Nanobody variants against a Glycomyces tetratricopeptide repeat protein

The target is a tetratricopeptide repeat protein from Glycomyces.

Target sequence: MRYENITDDQIAAFIDSDARPRQIPEETRRLRDAEEMLALKDPLGALQFLAPLLRDHPDHPDVMLVAARAYFKSAQLNRALELTEKMVEANPADFYARLLLGRTLQRMGRAEEARGHLRMVNEIAE

Starting nanobody, numbered sequentially along the chain: EVQLVESGGGLVQPGGSLRLSCAASGFSINVYAMSWVRQAPGKGLEWIGRIDNDGSTNYNPSLESLVTISRDNSKNTLYLQMNSLRAEDTATYYCARELQLFSNSEIIFHYWGQGTTVTVSS

Modelled complex:
């Protein structure tokens, strides 16, 4: 698992305690597992965990974000594009989604379209 | 991937003020609810407050008069302003991102920073 900013014994005790509710929702567990697969550089494995979430919660912001990253890292660029466009439409100020959208367009060879989105990211961030 | 990095901790005198920062990467801070949490030495975790994606804030009633949470979306950074600091405010301070709820379940803090330590001492 690599959501971690665990650097010291004290922080690790809280994050690793898992004294949090023993009934972690299945959706949350699947999302955590998918993110772990991405940290292990296994985006196809991540997509396996994401499949039920994409079916049942296709508009959930965390599901879309993790899935878009998984599609991007597995070179499924049309799917990554579809999700990132949906994310930007839902929140035009989501600069991370717009960055990923621009990067996806670059990898697809659509440089002019990518340039517009990447320019907007720079203006939003500074 | 998703990272949260706290900074701004250190030694401060009682009655002083301090602003902590939490730099986020891998997601847009204005899309998710964010919280500050602290842990005093030998104590459990204490929730300080949160800022929602729309900018609305909610605070632990016991700390409400002492703290202010804000963010700068252009820098993707969350802030905690603390005033009138006391010895009991000595703690490690963490920022955390809430997972958007799939159902009406408890709030889940999915991502955590490494923490920054604040020591309030004469």
């Amino acid at each position: 698992m690599r959501y971690e900013n665990i650097t010291d014994d004290q922080i690790a005790a809280f994050i690793d305690s898992d004294a949090r509710p023993r009934q972690i929702p299945e959706e949350t567990r699947r999302l955590r597992d998918a993110e772990e697969m991405l940290a292990l550089k296994d985006p196809l494995g991540a997509l396996q965990f994401l499949a039920p979430l994409l079916r049942d919660h296709p508009d959930h912001p965390d599901v879309m974000l993790v899935a878009a990253r998984a599609y991007f890292k597995s070179a499924q660029l049309n799917r990554a594009l579809e999700l990132t466009e949906k994310m930007v439409e839902a929140n035009p100020a989501d600069f991370y989604a717009r960055l990923l959208l621009g990067r996806t367009l670059q990898r697809m060879g659509r440089a002019e379209e990518a340039r517009g989105h990447l320019r907007m990211v720079n203006e939003i961030a500074e | 991937e998703v990272q949260l990095v706290e900074s701004g901790g250190g030694l401060v005198q009682p009655g002083g003020s301090l602003r902590l920062s939490c730099a986020a990467s891998g997601f847009s801070i204005n899309v998710y609810a964010m919280s500050w949490v602290r842990q005093a030495p030998g104590k459990g975790l204490e929730w300080i407050g949160r800022i929602d994606n729309d900018g609305s804030t909610n605070y632990n009633p016991s700390l409400e008069s002492l703290v202010t949470i804000s963010r700068d979306n252009s820098k993707n950074t969350l802030y905690l302003q603390m005033n009138s600091l006391r010895a009991e405010d000595t703690a490690t301070y963490y920022c955390a991102r809430e997972l958007q709820l799939f159902s009406n379940s408890e709030i889940i803090f999915h991502y955590w920073g490494q923490g920054t330590t604040v020591t309030v001492s004469s």

All structures and binding changes here are computed predictions, not laboratory measurements.

What is the expected binding outcome of p.Ser28Glu in the binder's CDR1?

Result: Diminished binding is predicted, so the starting design remains the incumbent. Ser28 hydrogen-bonds to target Asp94 and the backbone of Phe95 and Tyr96, whereas the glutamate design has no reliable pose. A longer, negative side chain probably fits poorly beside that aspartate.

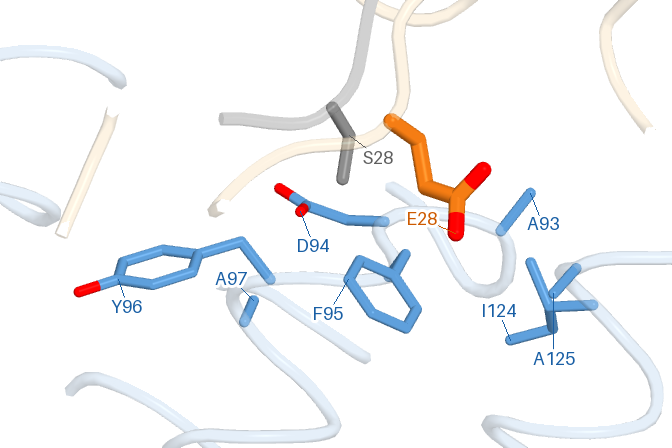
The p.Ser28Glu swap with target Asp94, Phe95 and Tyr96, showing the old side chain in gray, the new in orange and target residues in blue. Dashes in these pictures mark polar contacts in a single prediction; the text follows the consensus of the predictions, so the two can differ.

Suppose p.Phe109Asn + p.Tyr111Ser are introduced into CDR3. What happens to binding?

Result: It is expected to weaken. Binder Phe109 has no consistent partner here, but Tyr111 rests against target Glu35 and hydrogen-bonds to it. The new design cannot be placed with confidence. Serine may fall short of Glu35, though either swap could be responsible.

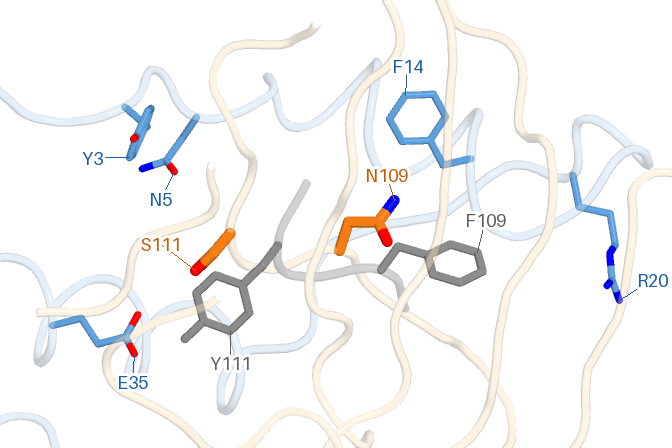
The p.Phe109Asn + p.Tyr111Ser swaps with target Tyr3, Phe14 and Glu35.

Would you expect p.Asn30Gly, in CDR1, to destabilise the complex?

Result: No, predicted stability stays about the same, and the incumbent is kept. Asn30 only grazes target Asn91 and Ala93. With glycine the pose shifts and the position makes no lasting contact, which suggests the asparagine contributes little in this design.

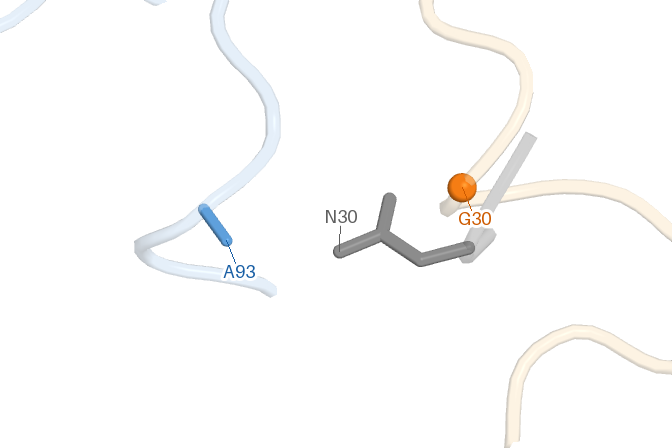
The p.Asn30Gly swap with target Ala93.

How is binding affected by p.Val31Lys in CDR1?

Result: Negatively, by prediction. Val31 lies against target Asp94. Lysine might seem a natural partner for that acid, yet no dependable binding arrangement emerges, so an opposite charge is apparently not enough.

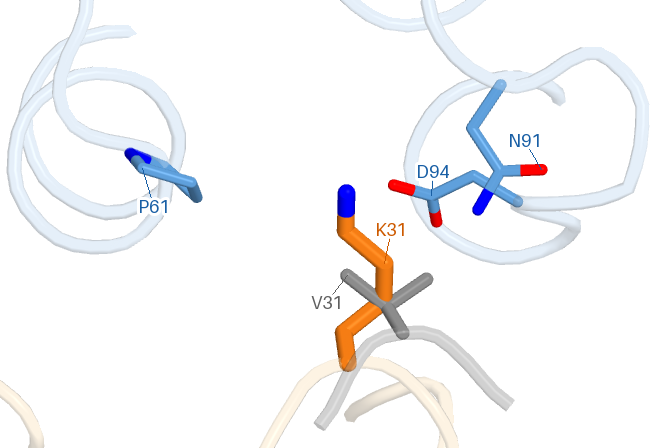
The p.Val31Lys swap with target Pro61, Asn91 and Asp94.

What outcome should we expect from p.Arg97Gly, at the base of CDR3?

Result: Modelled binding diminishes. Arg97 forms a salt bridge with target Asp62. Glycine has no side chain to offer, and the binder's placement becomes uncertain. The lost charge pair is a likely cause, perhaps together with a looser loop.

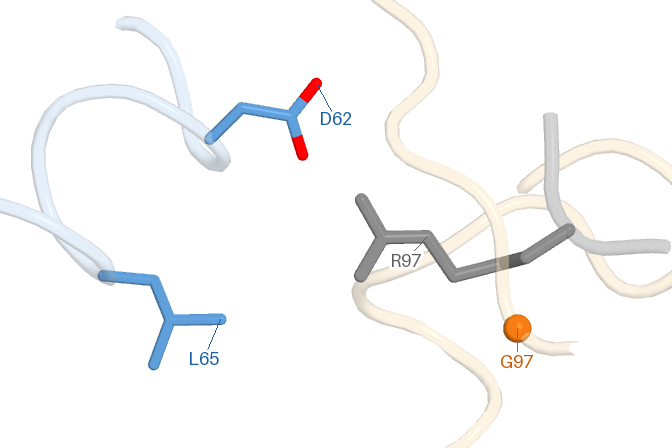
The p.Arg97Gly swap with target Asp62 and Leu65.

Suppose CDR3 receives p.Gln100Lys. What becomes of binding?

Result: Little change is predicted, and the incumbent stays. Gln100 sits against target His60 and Pro61, with backbone hydrogen bonds to His60 and Asp62. Lysine keeps only the bond to His60. In the shifted pose, binder Val37 meets target Phe14, and binder His110 moves its hydrogen bond from target Glu35 to Arg32. Gains and losses may roughly cancel.

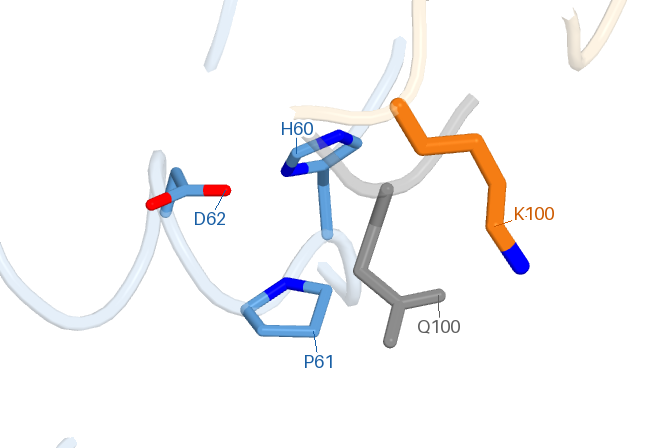
The p.Gln100Lys swap with target His60, Pro61 and Asp62.

Would p.Tyr32Arg, in CDR1, destabilise the complex?

Result: Yes, a less stable complex is predicted. Tyr32 leans on target Pro61 and Asp62, while arginine yields no convincing pose. A flat ring probably suits the proline surface better than a flexible, charged chain.

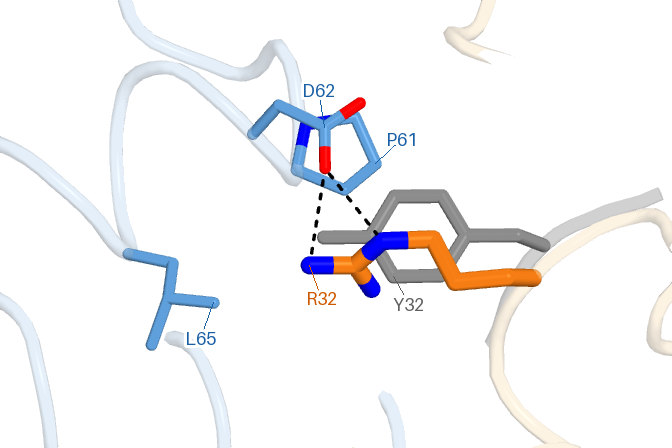
The p.Tyr32Arg swap with target Pro61, Asp62 and Leu65.

How does binding respond to p.Ser28Arg + p.Phe102Tyr?

Result: Negatively, as modelled. Binder Ser28 hydrogen-bonds around target Asp94, and Phe102 in CDR3 nestles among target Glu27, His57, His60 and Val63. The new contacts are too uncertain to read. Arginine's bulk, tyrosine's added hydroxyl or both may be at fault.

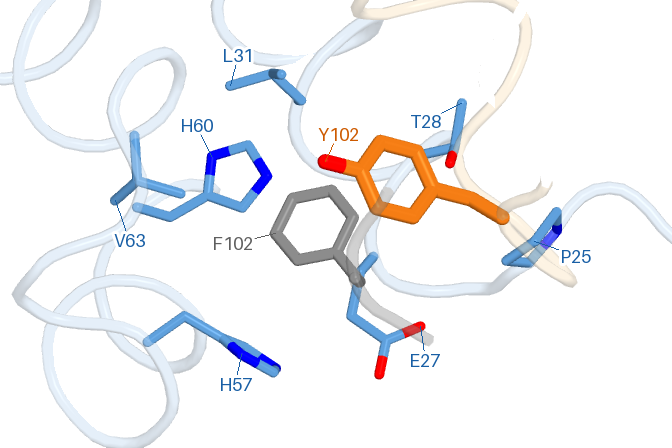
The p.Phe102Tyr swap, overlaid on the earlier pose, with target Glu27, His57, His60 and Val63.

What is the expected outcome of p.Val31Tyr + p.Tyr111Phe?

Result: Predicted binding falls. One swap puts a large ring where valine meets target Asp94, and the other removes the hydroxyl that can bond to target Glu35. The design has no trustworthy pose, and the two effects cannot be separated.

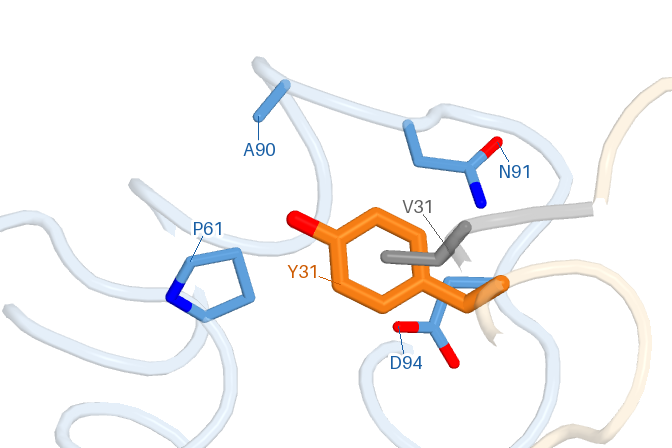
The p.Val31Tyr swap with target Pro61, Asn91 and Asp94.

Suppose the binder carries p.Tyr111Trp alone. What happens to binding?

Result: It is predicted to weaken. Tyrosine both touches and hydrogen-bonds to target Glu35, but tryptophan leaves the docking in doubt. Being aromatic seems insufficient here, and tyrosine's size or hydroxyl may matter.

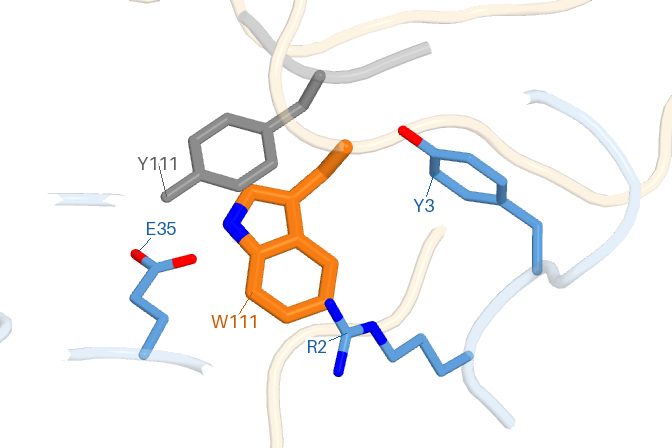
The p.Tyr111Trp swap with target Arg2, Tyr3 and Glu35.

Would you expect p.Tyr32Lys to destabilise the complex?

Result: Yes, computed stability drops. The ring against target Pro61 and Asp62 is gone, and no clear pose remains. Lysine echoes arginine, suggesting that positive charge near Asp62 does not make up for lost ring packing.

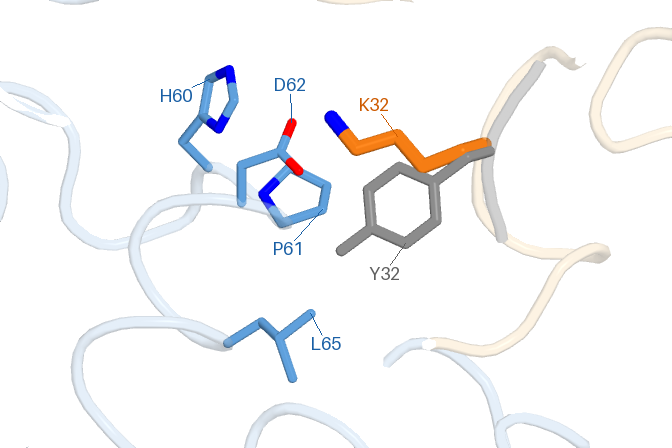
The p.Tyr32Lys swap, overlaid on the earlier pose, with target Pro61, Asp62 and Leu65.

How is binding affected by p.Ser28Asn + p.Val31Asn?

Result: The predicted effect is negative. Both original residues contact target Asp94, and with the asparagines the binder cannot be positioned reliably. Amides can hydrogen-bond but may have the wrong shape here, although neither swap is tested alone.

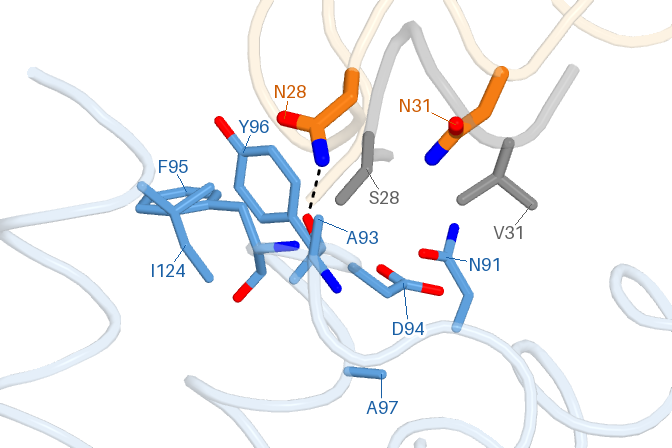
The p.Ser28Asn + p.Val31Asn swaps with target Asn91, Asp94, Phe95 and Tyr96.

What binding outcome do you expect from p.Gln100Glu?

Result: Diminished binding is predicted. Glutamine's contacts with target His60, Pro61 and Asp62 give way to an uncertain pose. Since glutamate has nearly the same shape and lysine is tolerated, repulsion from Asp62 is a plausible reason.

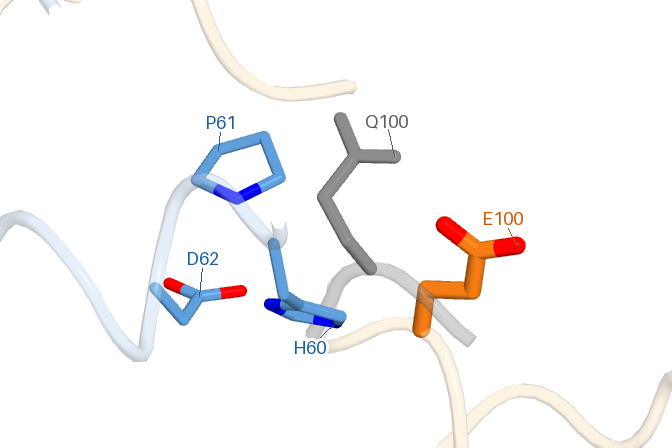
The p.Gln100Glu swap, overlaid on the earlier pose, with target His60, Pro61 and Asp62.

Suppose p.His110Met is introduced into CDR3. What does binding do?

Result: It is predicted to improve, and this design becomes the incumbent. His110 lies against target Arg32 and hydrogen-bonds to Glu35. In a shifted pose, methionine gives up that bond and touches target Leu31 as well as Arg32. A flexible, nonpolar chain seems to suit this helix face better.

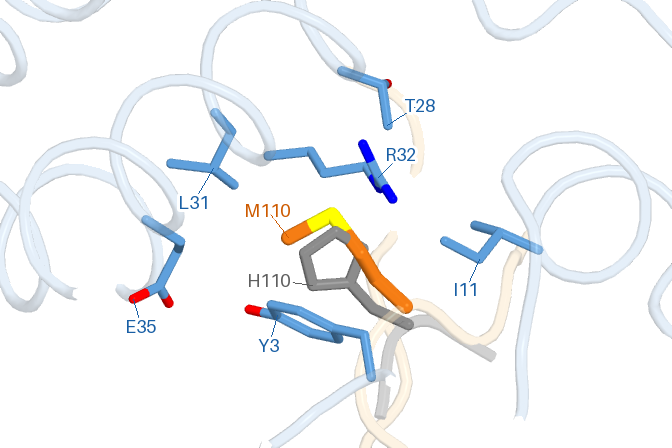
The p.His110Met swap with target Leu31, Arg32 and Glu35.

Would adding p.Phe109Leu destabilise the complex?

Result: No, the complex is predicted to be stabilised, and Leu109 joins Met110 in the incumbent. With Met110 present, binder Phe109 touches target Phe14, and leucine keeps that contact. As the pose shifts, binder Val37 reaches target Phe14, binder Glu106 meets target Ile15, and binder Gln100 gains a backbone hydrogen bond to target Asp62. Binder Leu101 leaves target Pro25. The smaller side chain may let its neighbours settle closer.

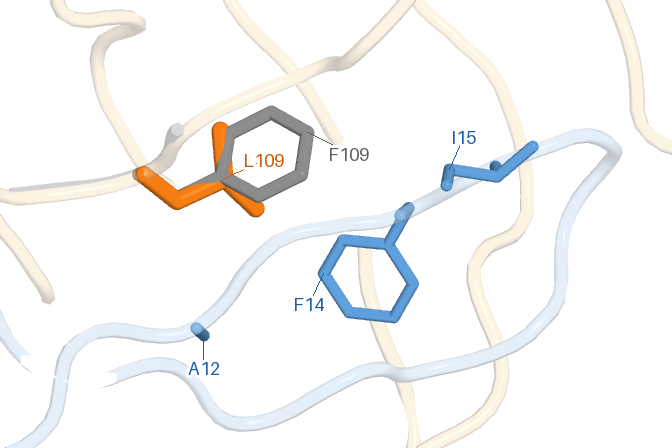
The p.Phe109Leu swap with target Ala12, Phe14 and Ile15.

How is binding affected by p.Ser28Val?

Result: Very negatively, with a large predicted loss. Serine's hydrogen bonds to target Asp94 and the backbone of Phe95 and Tyr96 are present in the incumbent, while the valine design lacks a credible pose. Valine is fairly small, but it is branched and has no hydroxyl, so this site probably needs both compactness and hydrogen bonding.

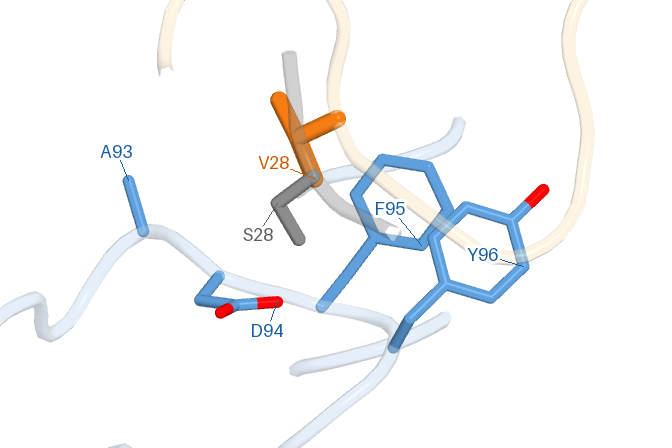
The p.Ser28Val swap with target Asp94, Phe95 and Tyr96.

What is the expected outcome of p.Tyr32Phe + p.Leu101Ser, in CDR1 and CDR3?

Result: Improved binding is predicted, and both swaps enter the incumbent. Phe32 loses the hydrogen bond that tyrosine now makes to the backbone of target Pro61, but stays against Pro61 and Asp62 and adds Leu65. Binder Leu101 contacts target His57 and His60, with a backbone hydrogen bond to Asp62, whereas serine merely brushes His60. Binder Asn30 gains a hydrogen bond to the backbone of target Ala93. Broader ring packing may help, but neither swap can be credited alone.

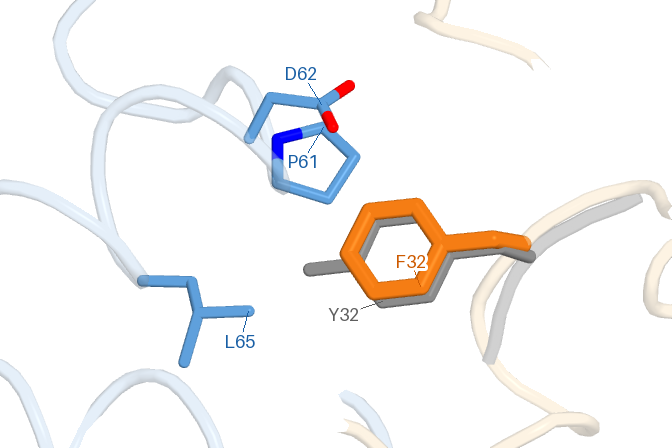
The p.Tyr32Phe swap with target Pro61, Asp62 and Leu65.

Suppose p.Val31Arg is introduced. What happens to binding?

Result: It is expected to weaken, so valine stays. Arginine keeps valine's contact with target Asp94, adds a salt bridge to it and reaches Asn91. However, the pose shifts and binder Asn30 loses its bond to target Ala93. The contacts do not fully explain the loss, though, as with lysine, a long side chain may disturb how CDR1 sits.

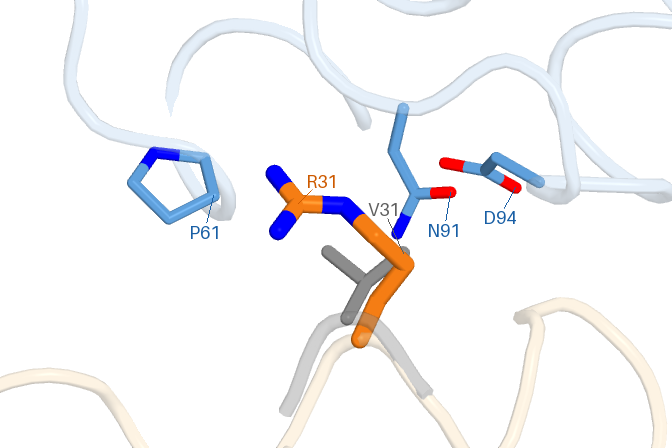
The p.Val31Arg swap with target Pro61, Asn91 and Asp94.

The best design of the series carries p.Tyr32Phe + p.Leu101Ser + p.Phe109Leu + p.His110Met. Its predicted binding is far better than the starting nanobody's, with moderate confidence in the modelled interface.

Its sequence: EVQLVESGGGLVQPGGSLRLSCAASGFSINVFAMSWVRQAPGKGLEWIGRIDNDGSTNYNPSLESLVTISRDNSKNTLYLQMNSLRAEDTATYYCARELQSFSNSEIILMYWGQGTTVTVSS

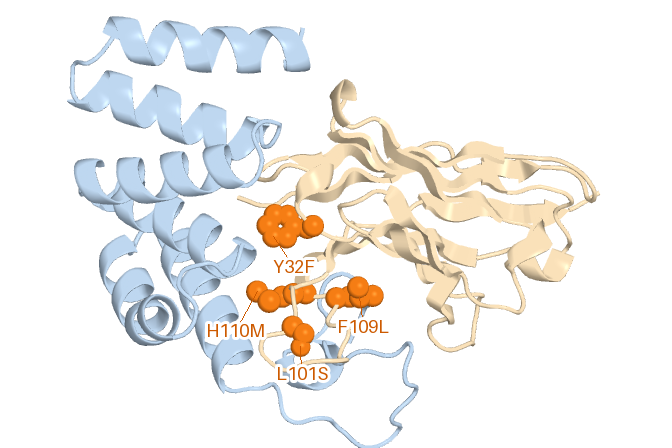
The whole final complex, with the target in pale blue, the binder in pale orange and side chains that differ from the start as orange spheres.

What, then, does this target want from a binder? In CDR1, the predictions favor a small hydroxyl at position 28 for target Asp94 and the adjoining backbone, a compact valine at 31, and an aromatic ring at 32 against target Pro61, Asp62 and Leu65. Phenylalanine at 32 is supported only in combination with serine at 101.

In CDR3, they favor Arg97 for its salt bridge to target Asp62, Tyr111 for its hydrogen bond to target Glu35, and the nonpolar Leu109 and Met110 against target Phe14 and Arg32 respectively. In the best design, binder Leu99, Phe102 and Ile108 also supply nonpolar packing, binder Ile107 and Leu109 bond backbone to backbone with target Ala13 and Ile11, and framework Val37, Leu45 and Trp112 gather around target Phe14. Those roles are read from the structure rather than isolated by swaps.

The predictions argue against replacing binder Ser28 or Tyr111, stripping the side chain from Arg97, putting an acid at 100, or placing long, positive side chains at 31 or 32, however inviting the target's nearby aspartates look.